# Fitting a minibinder to a bacterial nucleoside triphosphate pyrophosphatase

An arginine projects from a helix of this bacterial nucleoside triphosphate pyrophosphatase, one turn from a glutamate and flanked by small alanines. A 63-residue minibinder lays two helices across this site. All structures and binding outcomes here are computed predictions, not laboratory measurements.

Target sequence: MKIILGSKSKGRKQILEEMGMDFEIMVSDIDEKAIRFDDAEKLVLALARAKAEALKPKIFQPAILITSDQVVVCNKKIIEKPENEKQAREFLQGYSNFPARTVTSVVVINLKTGKQAETVDTAEVYFTPFSEDEITDLINEGEIFHLAGGFTVDGQKWEKHIQKIQGTRDSVMGLPKTITEKLIKKVHGK

Starting binder: NNRDFEGDEATRLSRLESHGVIIAIAIRRLVELVRDGGDPDEFARTYLLLVSTIRSYEAAARQ

Structure prediction before any mutation:
């Protein structure tokens, strides 16, 4: 059965490729900012569900649809993609004092049967401090503006600052492998 | 159908809450698009989101 990833995230695409899956990408066009919850788990579940609902009517073949969303909690505050250089700098400086906790939803739907399974997974990244020059370089590269919390854990510039990860790298990257496999199995069949 | 009853009530209530919010947002956006003469492609996408979400809400509510 065809797998459709409902995300343009480089991290999620990379994780599905590492799992050895063949898949197509379809991107939903929803107003994510209109969906607001104070609870991080509720927020990421609602967003992944909204992405799935937006994509369902556009898919006319049997398929397994995977949608996901991720926010970061740092010092008890939900942070999303940085909106400007000042905010990106504040996020990276904050990781010197507090871990970055990723909160990731995965929604999997068998579009042939309508069976749906979902979960939320968390991980924490502990960074060593970034120098101001390193922060400036990361800001100038621009990728951080597309990343929840303004960071990733893939690539030499990031890896040298990882003190530890509680959880998995793939969860931090945006798509927990083992959980995604379990959800696919849960909706597969019938 | 096979139903997973472990955590099913919590999952059902979670789906009702999230889909209810999505329905409300979609309705509000459709009203704005009509009122302001907005993009017909956005209207069509929002309408399809609304219908799909209502169906999912009703399925969860029936459990």
């Amino acid at each position: 059965m065809k797998i459709i990833l409902g995300s343009k995230s480089k991290g999620r695409k990379q994780i599905l490729e590492e799992m050895g899956m063949d898949f197509e990408i379809m991107v939903s066009d929803i107003d994510e900012k209109a969906i607001r919850f104070d609870d991080a788990e509720k927020l990421v579940l609602a967003l992944a569900r909204a992405k799935a609902e937006a994509l369902k009517p556009k898919i006319f073949q049997p398929a397994i649809l995977i949608t996901s969303d991720q926010v970061v909690v740092c010092n008890k505050k939900i942070i999303e993609k940085p909106e400007n250089e000042k905010q990106a700098r504040e996020f990276l400086q904050g990781y010197s004092n507090f871990p970055a906790r990723t909160v990731t939803s995965v929604v999997v739907i068998n579009l042939k049967t309508g069976k749906q399974a979902e979960t939320v997974d968390t991980a924490e990244v502990y960074f060593t401090p970034f120098s101001e020059d390193e922060i400036t370089d990361l800001i100038n590269e621009g990728e951080i503006f597309h990343l929840a919390g303004g960071f990733t854990v893939d690539g030499q510039k990031w890896e040298k600052h990882i003190q530890k990860i509680q959880g998995t790298r793939d969860s931090v990257m945006g798509l927990p492998k083992t959980i995604t496999e379990k959800l696919i199995k849960k909706v597969h069949g019938k | 159908n096979n139903r997973d009853f472990e955590g099913d009530e919590a999952t059902r209530l979670s789906r009702l809450e999230s889909h209810g919010v999505i329905i409300a947002i979609a309705i509000r956006r459709l009203v704005e698009l009509v009122r302001d003469g907005g993009d017909p492609d956005e209207f069509a996408r929002t309408y399809l989101l609304l219908v799909s979400t209502i169906r999912s809400y009703e399925a969860a509510a029936r459990q």

Each design mutates the current lead, initially the starting binder, and is compared with it.

## 1. S52→A

How does S52→A rate for predicted binding?

Result: Harmful, most likely. On the binder's second helix, S52 hydrogen-bonds to target E53 and rests against target P57. Alanine keeps the proline contact but has no hydroxyl, and binder H19 also loses its bond to E53. The glutamate seems to favor a polar partner here.

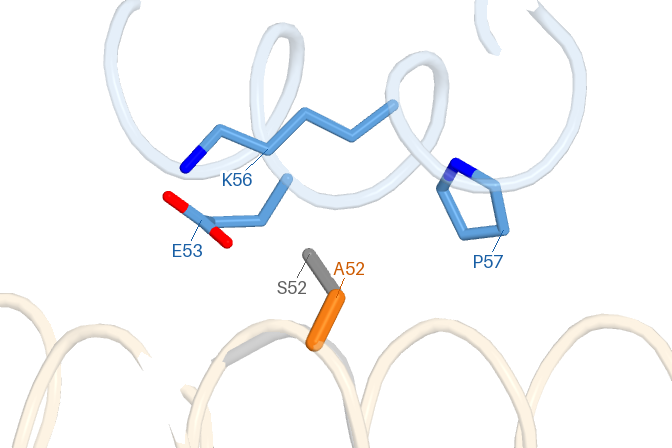
S52→A beside target E53, K56 and P57, with the old side chain gray, the new one orange and target residues blue. Only one of the repeated predictions is pictured each time, with dashes for its possible hydrogen bonds; some don't hold up in repeat predictions, and the text doesn't count them.

## 2. S18→D

Would the S18→D variant be expected to bind less well than the current lead?

Result: Yes, far less well. On the binder's first helix, S18 sits against target A46 and hydrogen-bonds to target R49. With aspartate, no reliable pose emerges. Although a carboxylate could pair with arginine, this spot may be too tight for a larger, charged group.

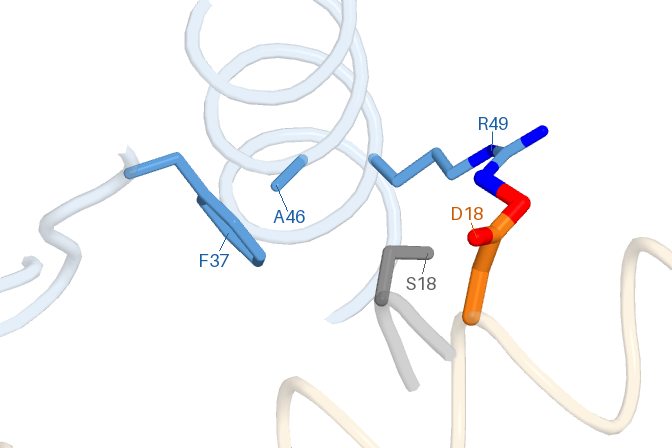
S18→D with target F37, A46 and R49.

## 3. T11→Y

Which direction does predicted binding move with T11→Y?

Result: Upward. Early in the binder's first helix, T11 only grazes target R49 and E118. Tyrosine reaches far enough to lie against E118, which may outweigh binder R15 losing its hydrogen bond to the target's Q116 backbone. This design becomes the current lead.

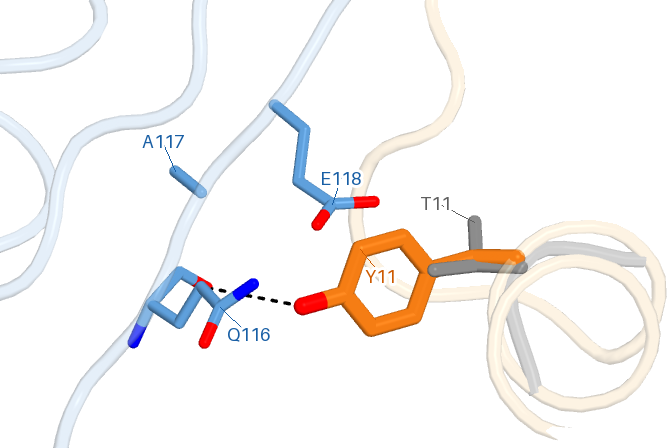
T11→Y with target Q116, A117 and E118.

## 4. N2→P + R3→E

What is the predicted verdict on N2→P + R3→E?

Result: Probably beneficial. In the binder's N-terminal loop, N2 touches target I179, while R3 forms a salt bridge with target E41 and a backbone hydrogen bond to target T119. Neither replacement holds a steady contact. Binder R15 does move away from the like-charged target R49, but the contacts offer no clear explanation, and neither mutation can be credited alone. Both enter the current lead.

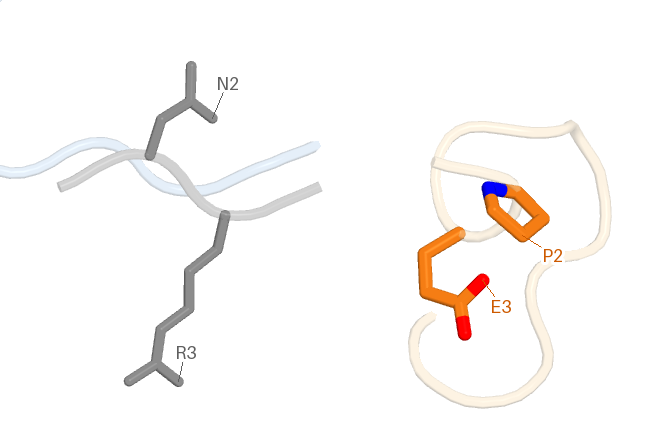
N2→P + R3→E, with the old binder overlaid on the new pose and no target residue near enough to draw.

## 5. D4→Y

Is the D4→Y variant predicted to bind more weakly than the current lead?

Result: No, about as well. Binder loop residue D4 has no stable partner. Tyrosine settles against target K182 and L183, while binder R15 stops packing against target E118. The changes may cancel, and the lead stays.

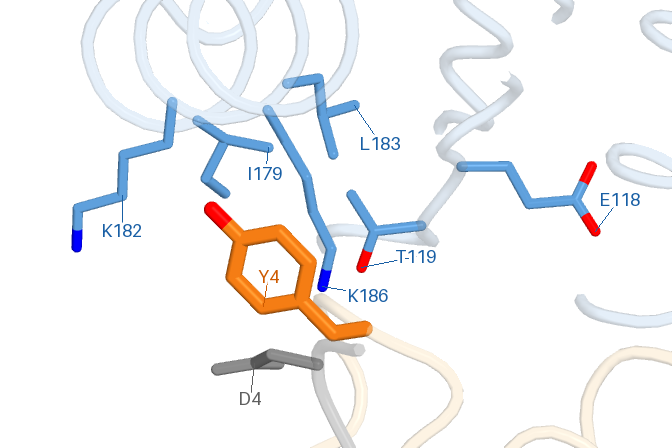
D4→Y, with the old binder overlaid on the new pose, near target E118, T119, I179, K182, L183 and K186.

## 6. V34→A

Which way does modelled binding go with V34→A?

Result: Nowhere; it stays flat. Neither valine nor alanine at this position in the binder's first helix engages the target steadily, so the trimming probably leaves the interface undisturbed. The lead is unchanged.

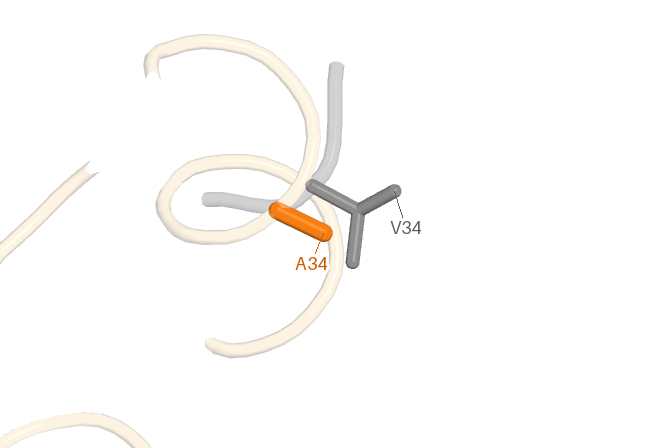
V34→A, with no target residue near enough to draw.

## 7. E6→A + L49→V

How does E6→A + L49→V rate in the predictions?

Result: Likely harmful. Binder loop position 6 makes no lasting contact either way. On the binder's second helix, L49 covers target E53 and A54, but the shorter valine reaches only A54. Binder S52 loses its hold on the target's E53 backbone and P57, although binder I22 and T53 gain contacts with target R49 and E53, respectively. Valine's short reach is a plausible cause, but the mutations are not tested separately.

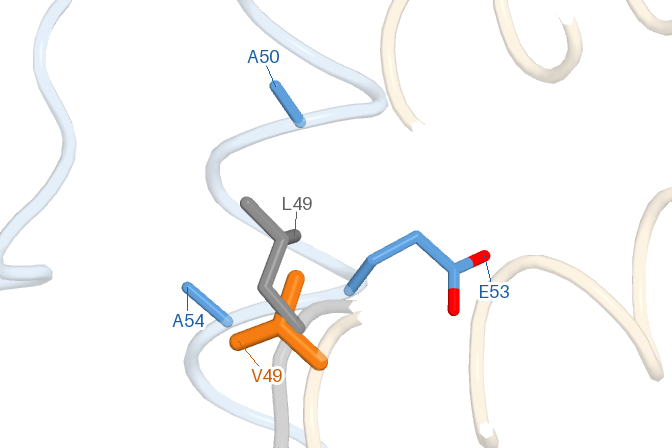
L49→V with target A50, E53 and A54.

## 8. H19→F

Would the H19→F variant be expected to bind less well than the current lead?

Result: No, it is predicted to bind better. On the binder's first helix, H19 lies across target R49 and E53 and hydrogen-bonds to the latter. Phenylalanine gives up the bond but still covers both, and its larger, nonpolar ring may better suit their aliphatic stems. Binder Y11 and R15 gain hydrogen bonds to target E118 and Q116, respectively, though R15 packs less against E118 and again approaches R49. This design becomes the current lead.

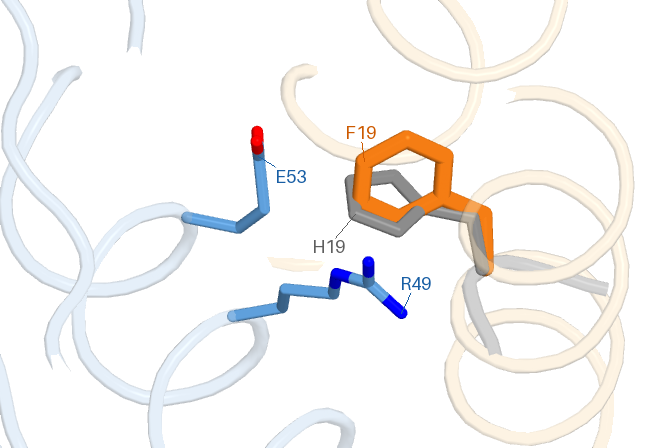
H19→F with target R49 and E53.

## 9. S56→N

Where does S56→N take predicted binding?

Result: Sharply downward. On the binder's second helix, S56 hydrogen-bonds to target E53 and K56. Asparagine bonds to and presses against E53 but loses the lysine, and a new salt bridge from binder E3 to target K182 does not compensate. A compact hydroxyl, able to both donate and accept, may fit best between these opposite charges.

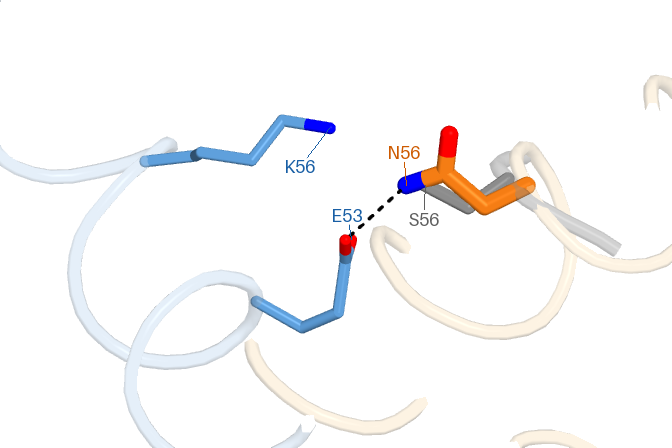
S56→N with target E53 and K56.

## 10. F19→L

How does F19→L rate for computed binding?

Result: Very harmful, most likely. Binder F19 spans target R49 and E53, whereas leucine touches only E53. Binder Y11 shifts toward target L45 and T119, losing its hydrogen bond to target E118. Binder R15 loses its bond to target Q116, and binder E17 its packing against target K42. Hydrophobicity alone seems insufficient, since histidine and phenylalanine both offer a flat ring that reaches the arginine.

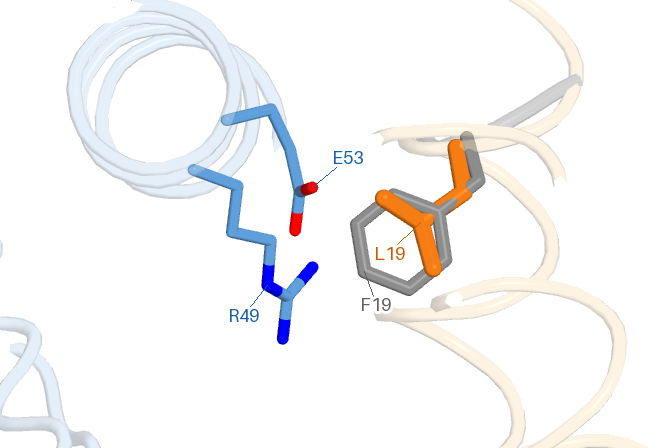
F19→L with target R49 and E53.

## 11. E3→M + D4→T

Is the E3→M + D4→T variant predicted to fall behind the current lead?

Result: No, it does about as well. In the binder's loop, E3 has no steady partner and D4 merely brushes target K186. M3 makes a backbone hydrogen bond to target T119, and T4 rests against that same residue, while binder Y11 loses its bond to target E118. Extra loop contacts again bring no net gain, and the lead stays.

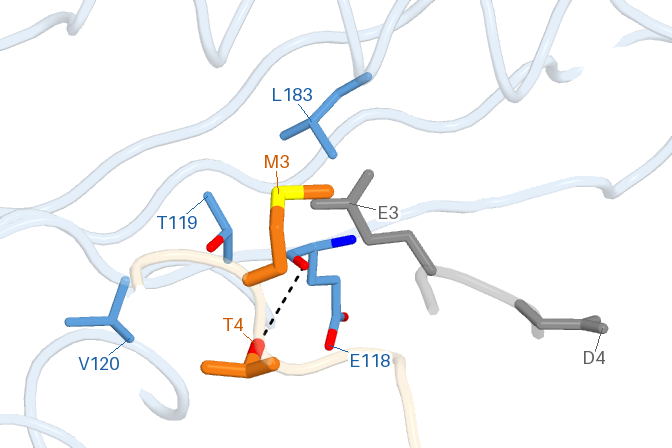
E3→M + D4→T, with the old binder overlaid on the new pose, near target E118, T119, V120 and L183.

## 12. I25→V

Which direction does predicted binding move with I25→V?

Result: It stays level. On the binder's first helix, I25 meets target A34 and I35. Valine keeps only A34, while binder I22 gains contact with target R49. This edge of the interface appears to tolerate a smaller hydrophobic group. The lead keeps isoleucine.

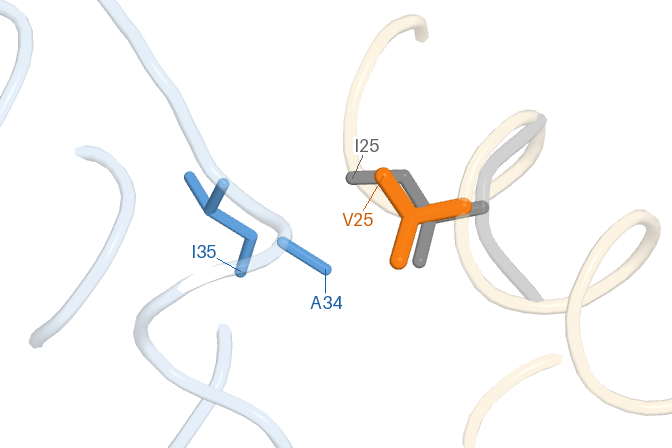
I25→V with target A34 and I35.

## 13. D4→S + Y11→T

What is the predicted verdict on D4→S + Y11→T?

Result: Neutral, most likely. Serine drops the binder loop's faint contact with target K186. Threonine gives up tyrosine's packing and hydrogen bond with target E118, only skimming it and R49. The contacts do not explain why this costs nothing when tyrosine helped earlier; the intervening mutations or S4 may compensate. The lead is unchanged.

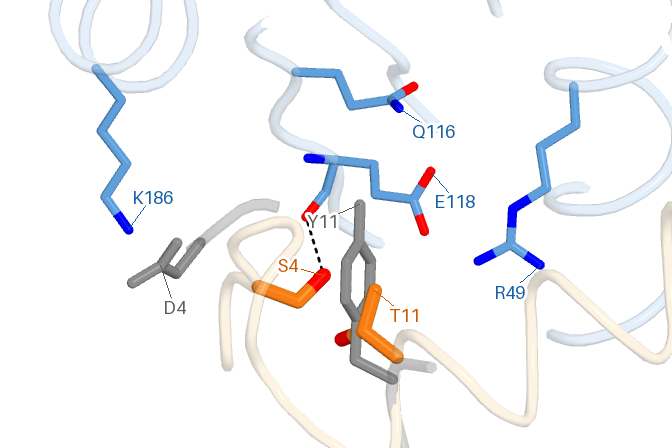
D4→S + Y11→T with target R49, Q116, E118 and K186.

## 14. L49→Q

Would the L49→Q variant be expected to bind less well than the current lead?

Result: No, about as well. Like binder L49, glutamine covers target E53 and A54, and it adds a hydrogen bond to the target's A50 backbone. As in the valine design, binder I22 and T53 gain contacts and S52 loses its bond to the target's E53 backbone, but here S52 stays against P57. Reach may matter more than hydrophobicity. The lead keeps leucine.

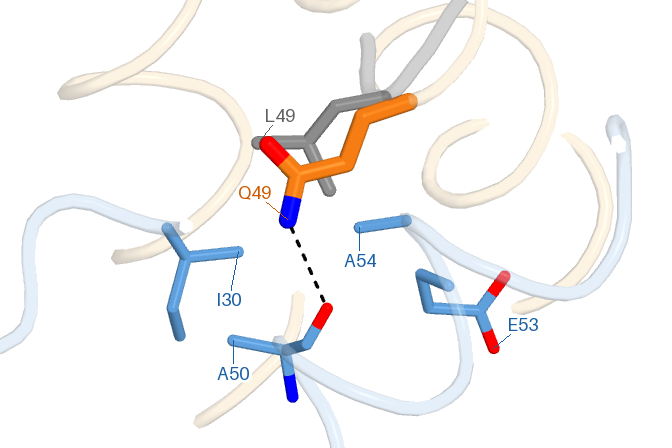
L49→Q with target I30, A50, E53 and A54.

## 15. Y11→M

Which way does modelled binding go with Y11→M?

Result: It holds steady. Methionine lacks binder Y11's hydrogen bond to target E118 but still lies against that residue, as binder R15 now does too. The bond appears dispensable, and the lead stays.

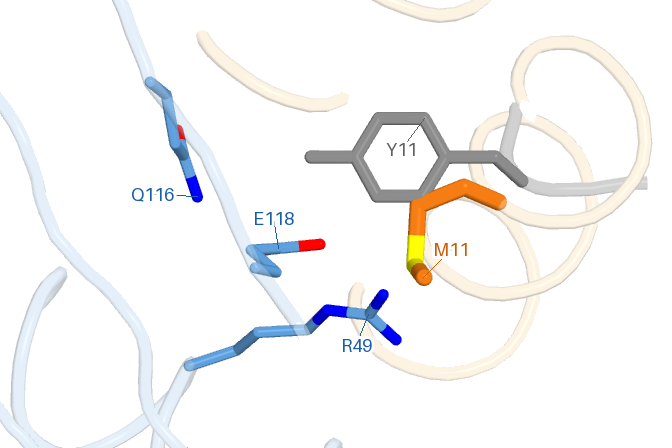
Y11→M with target R49, Q116 and E118.

## 16. Y11→W

How does Y11→W rate for predicted binding?

Result: Probably neutral. Tryptophan also forfeits binder Y11's hydrogen bond, resting on target E118 and extending to L45, while binder R15 gains packing against E118. The position seems to have room for varied shapes without rewarding extra bulk. Tyrosine remains.

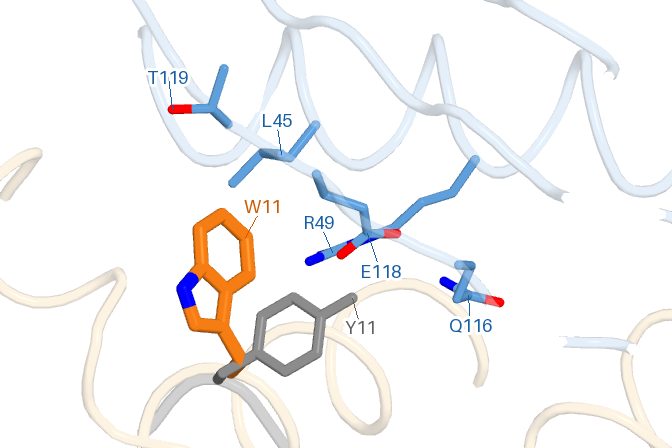
Y11→W with target L45, R49, Q116, E118 and T119.

## The final design

The best design overall is design 8, carrying N2→P + R3→E + T11→Y + H19→F. It is predicted to bind far better than the starting binder, with a confidently modelled interface.

Final binder: NPEDFEGDEAYRLSRLESFGVIIAIAIRRLVELVRDGGDPDEFARTYLLLVSTIRSYEAAARQ

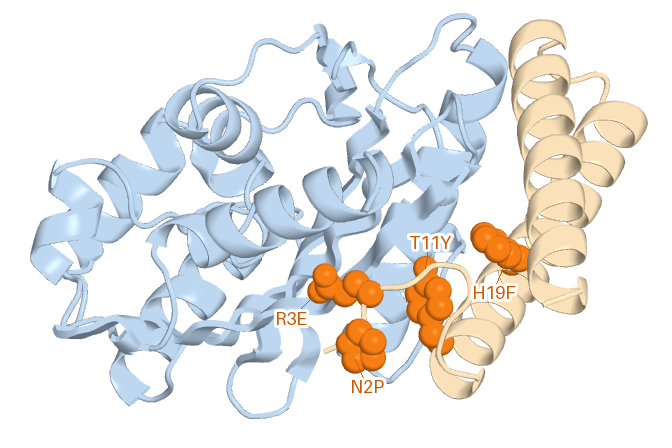
The final complex, with the target pale blue, the binder pale orange and side chains that differ from the start as orange spheres.

## What does this target want from a binder?

The predictions favor a binder built around target R49 and E53. An aromatic ring at binder position 19, phenylalanine among those tried, covers both. Small serines supply hydrogen bonds: binder S18 to R49, S52 to E53, and S56 to E53 and K56. Binder position 49 appears to need the reach of leucine or glutamine.

Around this core, binder S14 bonds to target R49, and binder R15, E17 and R45 form salt bridges with target E118, K42 and D29, respectively. Binder V21, I22 and L48 cover target F37, A50 and P57. None of these binder positions is mutated here, so their importance is inferred from contacts alone.

Tyrosine at binder position 11 helps initially, but the final design tolerates alternatives. Position 25 accepts valine, and added N-terminal loop contacts bring no predicted gain. The predictions argue most strongly against aspartate at binder position 18, leucine at 19 and asparagine at 56, and also against alanine at 52 and the pairing E6→A + L49→V.